Nanobody side chains against a putative endoribonuclease L-PSP

A helical surface that mixes charged and greasy side chains poses a chemical problem: a binder has to cover the nonpolar patches without stranding the nearby charges away from water. The site on this putative endoribonuclease L-PSP is such a surface, and the binder is a nanobody. Structures and outcomes here are all computed, so they reflect predicted interfaces rather than measured affinities.

Target: MSRQVVSTNNAPAALGPYSQAIVSDVFVFVSGQIPINPASGQIESEDIVGQTKQVLKNLEAILIASGSSIANVVKTTCFLNDINEWPAMNDVYGKVFHTDPPARSAFEVGKLPKDAKIEIEAIARLNSKSSA

Starting nanobody: EVQLQESGGGLVQAGGSLRLSCAASGSISDDSRRGWYRQAPGKQREVVAVIYSSGTALYVDSVKGRFTISRDNAKNTVYLQMNSLKPEDTAVYYCNVSDLFDPGSQEWGKGTLVTVSS

In silico complex, binder last:
């Protein structure tokens, strides 16, 4: 049973008692991503479309650093500051998870860190190995 | 439309090195990511390495520590430095450009053959 901590400078740093992701056996558990641009350390976009794009870029960066990919995501949870923005979030989300999308929960929460409009966490599998 | 041209393939003995290049013509979005894939005879095309505009690079386990992907934005070119080559690395290598938010924008090169003799 292997357990590996994932860390990359290409997603927001873990500023607390958590890891960006943990690989355990064949699974990758990705911490909830908020729309911080890892280069600036700030939320750069003011709207749900731009923020969702940044969250999904952060997820992909962590997934690749984990030995996984967007295509291997099996579950997402989407935390929205305002459920009325679901359609706009969903349009961006659907461009990324466009084929055989993962299982999903999505719902409104009271407040997200740094007044983010969106946070997404993911569970994925490691990239498949070719059989010999 | 973006066109991709690979170069640098060839025949090399095991333990040797090659550097693949992939020059792009046309506009590539700043949000695009670039990668190298390979297809060995009788197998599916598989990812070898991916590099984002952020500089994040990931590698399939079989090439970690031996291959390095890099990019030169001024030349609109990505590279794959392949060291400590093994016969198992024999394949046609394809470069790729894709945009996470526009899956229809994906483009592939025509491929360059790498043969590693024992």
């Amino acid at each position: 049973m292997s357990r590996q901590v994932v860390s990359t400078n290409n997603a927001p740093a873990a500023l607390g008692p958590y890891s960006q992701a943990i690989v355990s056996d064949v699974f990758v558990f990705v911490s909830g991503q908020i729309p911080i641009n890892p280069a600036s350390g700030q939320i750069e976009s003011e709207d749900i479309v731009g923020q969702t794009k940044q969250v999904l870029k952060n997820l992909e960066a962590i997934l690749i650093a984990s030995g996984s990919s967007i295509a291997n995501v099996v579950k997402t949870t989407c935390f929205l500051n305002d459920i009325n923005e679901w359609p706009a979030m969903n349009d961006v989300y659907g461009k990324v998870f466009h084929t055989d999308p993962p299982a999903r929960s999505a719902f409104e929460v009271g407040k997200l860190p740094k007044d983010a409009k969106i946070e997404i966490e993911a569970i994925a599998r490691l990239n498949s190995k070719s059989s010999a | 439309e973006v066109q991709l041209q690979e170069s640098g393939g060839g025949l090399v003995q095991a333990g040797g090195s090659l550097r693949l290049s992939c020059a792009a013509s046309g506009s590539i979005s700043d949000d695009s990511r670039r990668g190298w894939y390979r297809q060995a005879p009788g197998k599916q095309r598989e990812v070898v390495a991916v590099i984002y505009s952020s500089g994040t690079a990931l590698y399939v386990d079989s090439v970690k520590g031996r291959f390095t992907i890099s990019r030169d934005n001024a030349k609109n070119t990505v590279y794959l430095q392949m060291n400590s080559l093994k016969p198992e690395d024999t394949a046609v290598y394809y470069c790729n450009v894709s945009d996470l938010f526009d899956p229809g924008s994906q483009e592939w090169g025509k491929g360059t053959l790498v043969t590693v003799s024992s």

Numbering runs sequentially along each chain, without an antibody numbering scheme. At the start, the binder's Arg33 in CDR1 forms a salt bridge with target Glu60. In CDR2, Tyr52 hydrogen-bonds to that same glutamate, Thr56 rests on target Asn10, and Leu58 on target Ile64. In CDR3, Leu100 lies against target Glu60 and Val96, Phe101 against target Lys53, Leu56, Lys57, Val92 and Val96, and Pro103 against target His98. Every swap is in the binder, and each mutant is built on and compared with the working design, the best so far.

Which way does predicted affinity move with Arg33→Tyr, Leu58→Val and Phe101→Glu?

Result: Sharply downward, and the mutant has no reliable pose. Tyrosine cannot keep the salt bridge to target Glu60, valine has less reach toward Ile64, and glutamate puts a charge where a ring covered nonpolar surface. Any of these could contribute.

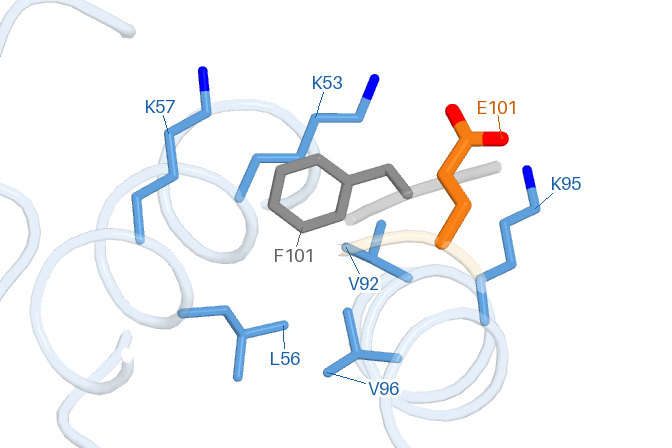
Phe101→Glu beside target Lys53, Leu56, Lys57, Val92 and Val96, with the old side chain gray, the new one orange and target residues blue. Throughout, dashed lines are the polar contacts of just the one model drawn; the text goes by what most predictions agree on, which may be fewer bonds.

Would a mutant with Gly55→Ser and Leu100→Val be expected to bind less well than the working design?

Result: Yes, far less well, with no dependable placement on the target. Gly55 in CDR2 has no steady contact, whereas Leu100 touches target Glu60 and Val96. The shorter valine may leave a gap, although the two swaps cannot be separated.

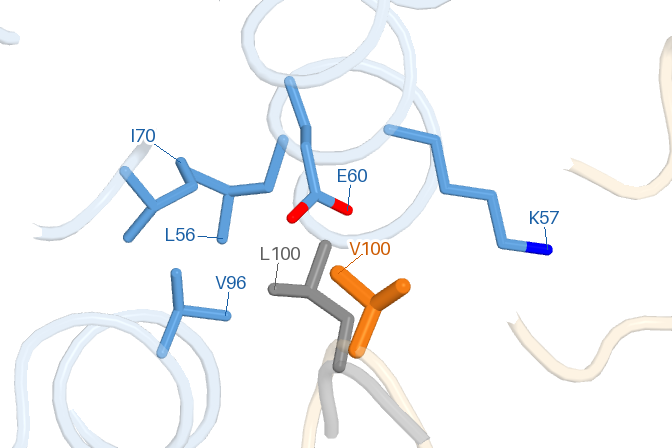
Leu100→Val, laid onto the earlier pose, with target Leu56, Lys57, Glu60 and Val96.

Suppose Phe101→Trp is introduced alone. What happens to binding?

Result: Predicted binding drops steeply, and the pose becomes uncertain. Phenylalanine lies among target Leu56, Val92 and Val96, flanked by Lys53 and Lys57. Tryptophan is also aromatic, so its larger double ring probably fits this space poorly.

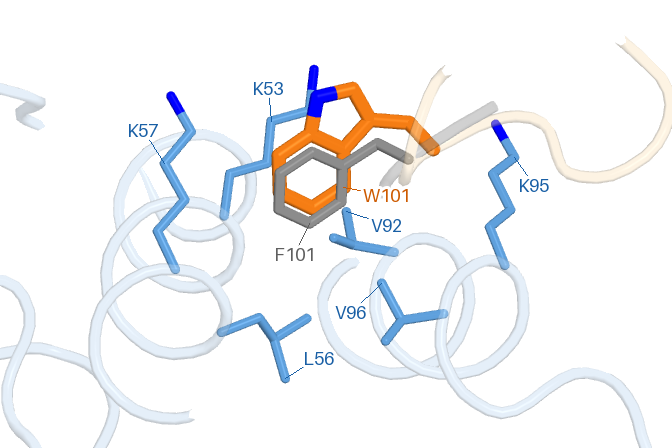
Phe101→Trp among target Lys53, Leu56, Lys57, Val92 and Val96.

Should Gly55→Leu get priority when choosing binders to make?

Result: There is no particular reason, as predicted binding is about unchanged. Neither residue holds a steady target contact, though the binder's Tyr52 now leans on target Lys57. A greasy side chain presumably adds little with nothing to cover, and the working design keeps glycine.

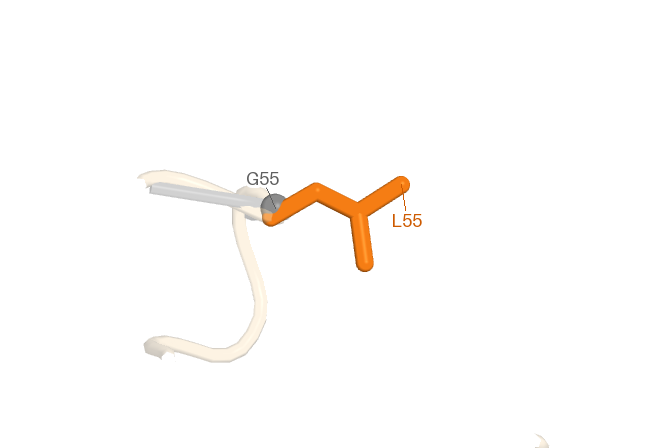
Gly55→Leu, with the old binder laid onto the new pose and no target residue close enough to draw.

Does combining Gly55→His, Leu100→Tyr and Phe101→Tyr enhance binding?

Result: No, predicted binding is greatly reduced, and no convincing complex emerges. Position 55 has just tolerated leucine, so suspicion leans toward the CDR3 pair. Both tyrosines bring extra bulk and a hydroxyl to the nonpolar patch around target Val96, but neither is tested alone.

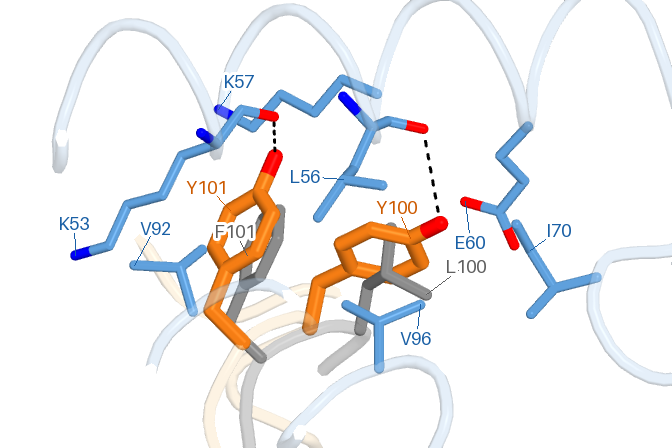
Phe101→Tyr and Leu100→Tyr near target Leu56, Lys57, Glu60, Val92 and Val96.

In which direction do Arg33→Glu, Tyr52→Asp and Ser54→Gly take the computed affinity?

Result: Downward. Glu33 puts a negative charge against target Glu60 where there was a salt bridge. Asp52 loses the hydrogen bond to Glu60 and only grazes target Ala61 and Ile64, while Gly54, in place of a serine with no steady contact, brushes target Asn10. Depriving Glu60 of both partners and adding repulsion is a likely explanation.

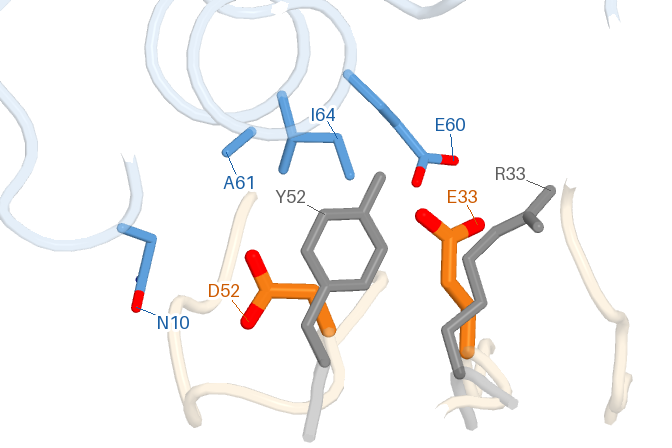
Tyr52→Asp and Arg33→Glu with target Asn10, Glu60, Ala61 and Ile64.

Would the Phe101→Ile mutant bind less well?

Result: Yes, much less well in the prediction, which finds no trustworthy pose. Isoleucine is hydrophobic, but its short, branched shape probably cannot span target Leu56, Val92 and Val96 as the flat ring does. Together with the tryptophan result, this suggests that shape matters as well as greasiness.

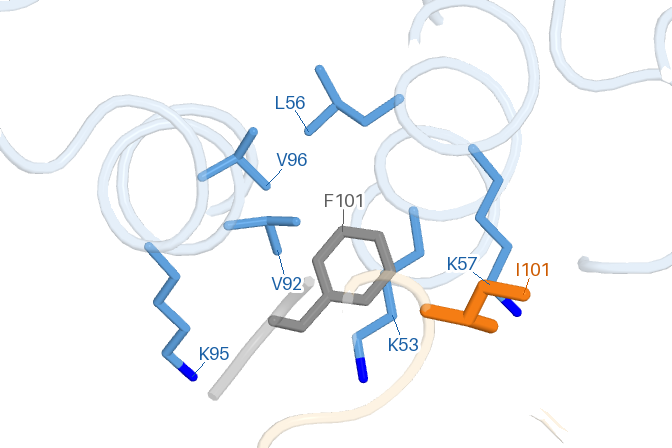
Phe101→Ile, laid onto the earlier pose, with target Lys53, Leu56, Lys57, Val92 and Val96.

What happens to binding if Ser29→Asp and Gln106→Glu are introduced together?

Result: Predicted binding increases, and both swaps enter the working design. Neither position 29 in CDR1 nor position 106 in CDR3 steadily touches the target before or after, so their contacts do not explain the gain. Long-range attraction to the target's lysines is only a possibility.

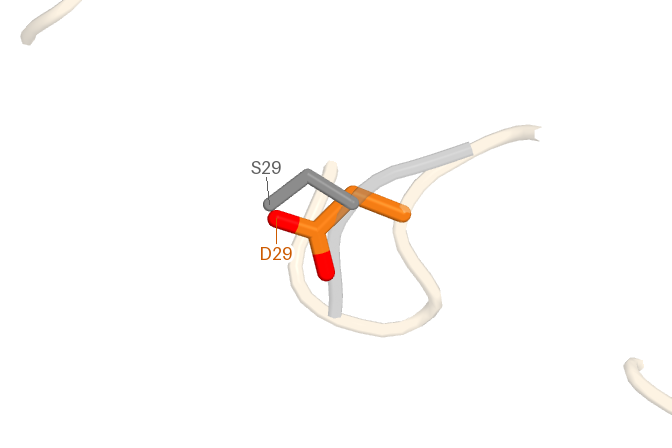
Ser29→Asp, with the old binder laid onto the new pose and no target residue near enough to show.

Does a mutant with Arg33→Lys and Leu100→Tyr deserve priority?

Result: No, predicted binding falls a long way and the placement is unreliable. Lysine keeps the positive charge but lacks arginine's reach and forked hydrogen-bonding tip for target Glu60. Tyrosine may also crowd the space leucine fills beside target Val96, so the loss cannot be pinned on either swap.

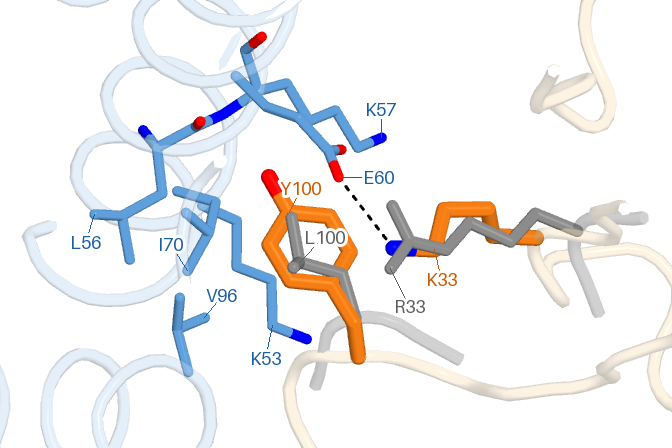
Leu100→Tyr and Arg33→Lys near target Leu56, Lys57, Glu60 and Val96.

Do Leu100→Tyr and Pro103→His enhance binding?

Result: No, they reduce predicted binding. Tyr100 keeps contact with target Val96 and gains a hydrogen bond to Glu60, which the binder's Leu58 now also touches. However, His103 only skims target Lys95, whereas proline in the working design rests on both Lys95 and His98. The binder's Phe101 also leaves target Leu56, and its Ala57 loses a backbone hydrogen bond to target Asn10. The new contacts apparently fail to repay these losses.

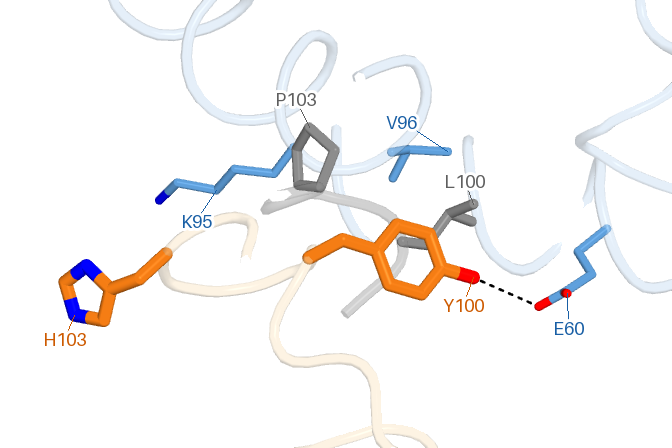
Leu100→Tyr and Pro103→His with target Glu60, Lys95 and Val96, the old binder laid onto the new pose.

Where does predicted affinity go with Tyr52→His, Tyr59→Asp and Leu100→Val?

Result: Far downward, leaving no settled pose. Histidine may be too short to keep the hydrogen bond to target Glu60, and aspartate replaces a CDR2 ring that lightly touches target Ile64 and Ala65. Valine again shortens the side chain facing target Val96, but its share of the loss is unknown.

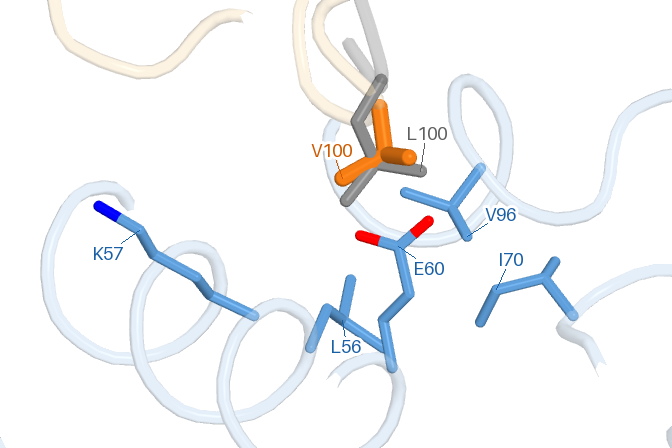
Leu100→Val beside target Leu56, Lys57, Glu60 and Val96.

Would Tyr52→Met with Leu58→Arg bind less well than the working design?

Result: Yes, predicted binding is far weaker, and the mutant cannot be placed with confidence. Methionine has no hydroxyl to offer target Glu60. Arginine brings a long, charged side chain to the spot where leucine nestles against target Asn10, Ala61 and Ile64, which plausibly spoils a largely nonpolar fit.

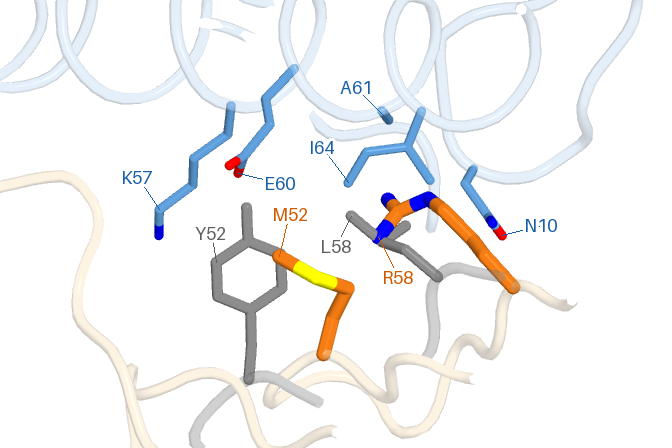
Leu58→Arg and Tyr52→Met with target Asn10, Lys57, Glu60, Ala61 and Ile64.

If Tyr59→Phe and Leu100→Lys are introduced, what becomes of binding?

Result: Predicted binding decreases greatly, with no credible pose. The first swap only removes a hydroxyl at the interface's edge, so the second is the likelier cause, though unproven. Lysine might seem a partner for target Glu60, but this position also faces Val96 and lies near the target's own Lys57.

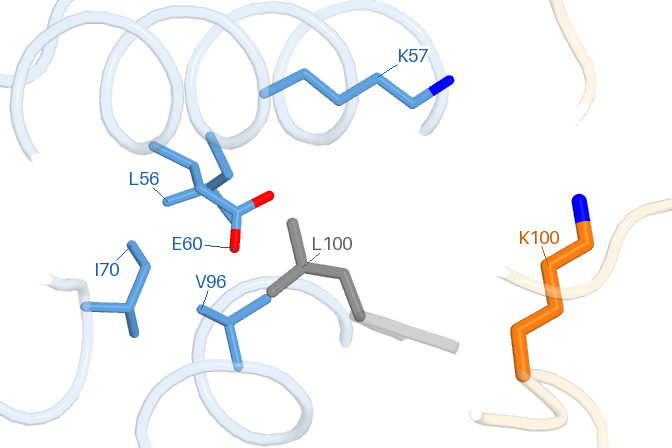
Leu100→Lys, laid onto the earlier pose, with target Leu56, Lys57, Glu60 and Val96.

Should Leu58→Thr, Tyr59→Arg and Phe101→Tyr be prioritized?

Result: No, predicted binding falls heavily and the pose is in doubt. Threonine offers less nonpolar surface to target Ala61 and Ile64, arginine adds charge near Ile64 and Ala65, and tyrosine brings a hydroxyl toward Leu56 and Val92. Each is a possible liability.

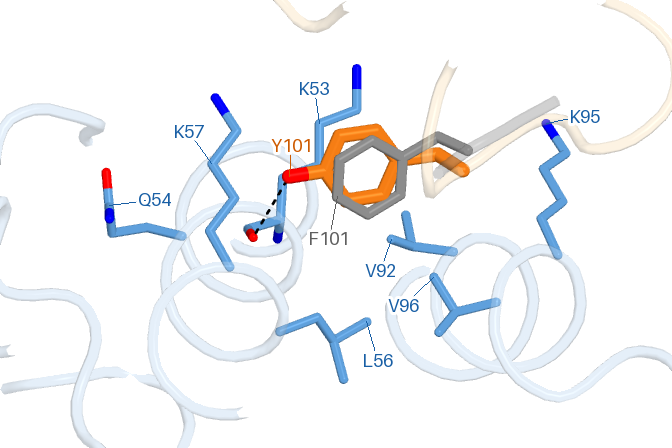
Phe101→Tyr among target Lys53, Leu56, Lys57, Val92 and Val96.

Does the mutant with Val50→Asp, Tyr52→Trp and Tyr59→Ile enhance binding?

Result: No, computed binding is much reduced, and no pose is well supported. Val50 and Tyr59 both graze target Ile64, a poor neighbor for aspartate's charge. Tryptophan may also be unable to reproduce tyrosine's hydrogen bond to target Glu60.

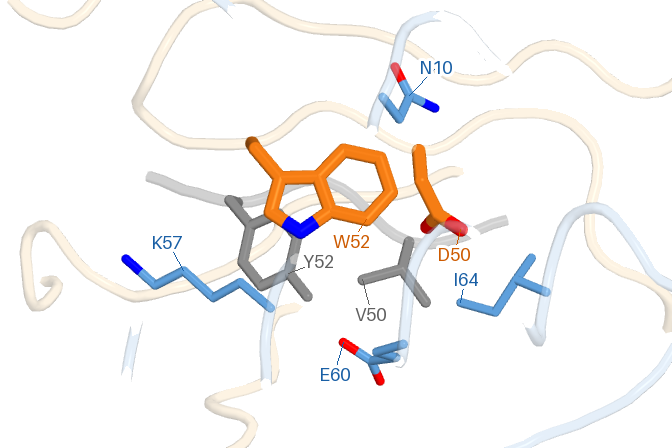
Tyr52→Trp and Val50→Asp near target Asn10, Lys57, Glu60 and Ile64.

Which way does predicted affinity move with Tyr52→Arg alone?

Result: Sharply upward, and the swap joins the working design. Where tyrosine gave target Glu60 a hydrogen bond, arginine forms a salt bridge. It also lies along target Lys57 and hydrogen-bonds to its backbone, while the binder's Leu58 gains contact with Glu60. Length and positive charge together probably explain the gain, a pairing that aspartate, histidine, methionine and tryptophan do not offer.

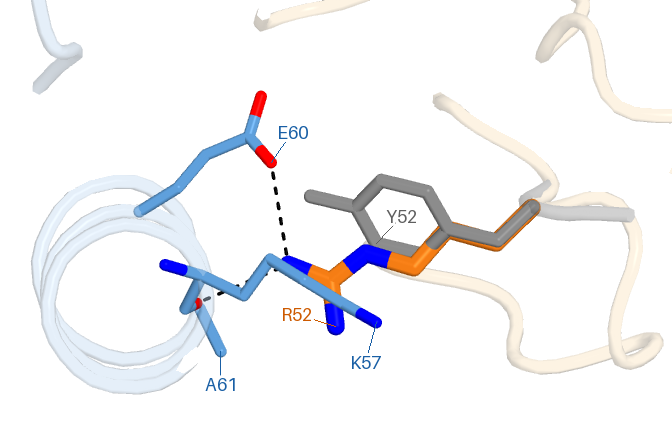
Tyr52→Arg with target Lys57, Glu60 and Ala61.

Would a mutant with Ser53→Gly, Ser54→Asp and Ala57→Thr bind less well?

Result: No, it is predicted to bind better, and all three CDR2 swaps are kept. Positions 53 and 54 have no steady target contact before or after, and Thr57 preserves alanine's backbone hydrogen bond to target Asn10. The binder's Arg52 now sits close to the like charge of target Lys57. These contacts do not account for the improvement, and no single swap can be credited.

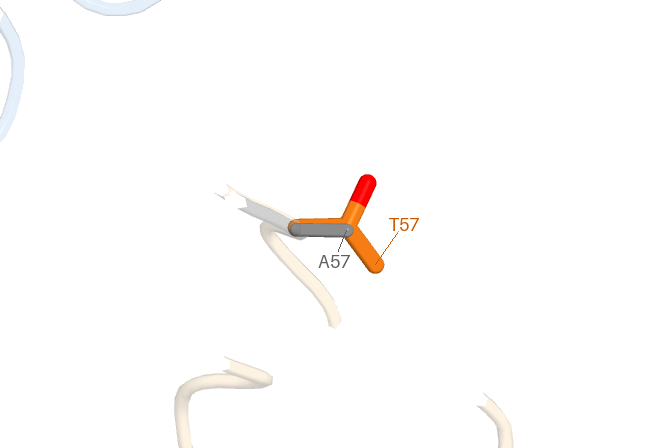
Ala57→Thr, with no target residue close enough to draw.

This mutant is the overall best, with a confidently modelled interface and far better predicted binding than the start. It carries Ser29→Asp, Tyr52→Arg, Ser53→Gly, Ser54→Asp, Ala57→Thr and Gln106→Glu.

Final nanobody: EVQLQESGGGLVQAGGSLRLSCAASGSIDDDSRRGWYRQAPGKQREVVAVIRGDGTTLYVDSVKGRFTISRDNAKNTVYLQMNSLKPEDTAVYYCNVSDLFDPGSEEWGKGTLVTVSS

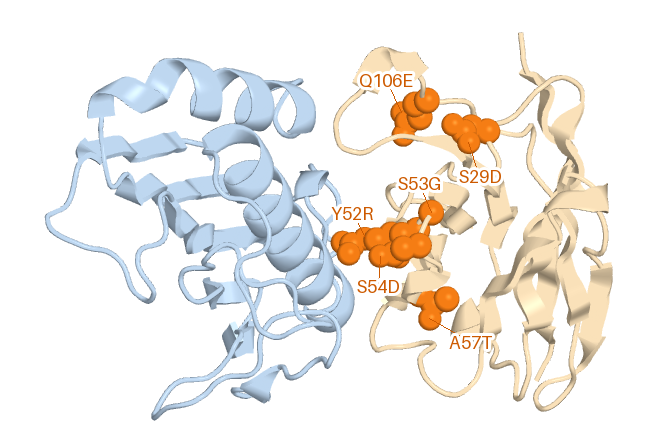
The whole final complex, with the target pale blue, the binder pale orange and side chains that differ from the start as orange spheres.

The predictions favor a binder that serves two neighboring features of the target. Glu60 suits long, positive partners, supplied by arginines at binder positions 33 and 52. The patch of Leu56, Val92 and Val96, edged by Lys53 and Lys57, suits phenylalanine at binder position 101, with leucine at 100 against Val96.

Around that core, they favor keeping the binder's Leu58 against target Ala61 and Ile64, Pro103 against target Lys95 and His98, and the backbone hydrogen bond from position 57 to target Asn10. These preferences, like those at 33 and 100, are less certain because their swaps come only in combinations. The framework adds untested contacts, including binder Val47 on target Ile64.

The predictions argue against acids facing Glu60, charges on the nonpolar contacts, and larger or branched substitutes for Phe101. They leave room for change at noncontacting loop positions, where both sets of swaps that add acidic residues improve predicted binding for reasons the contacts leave open.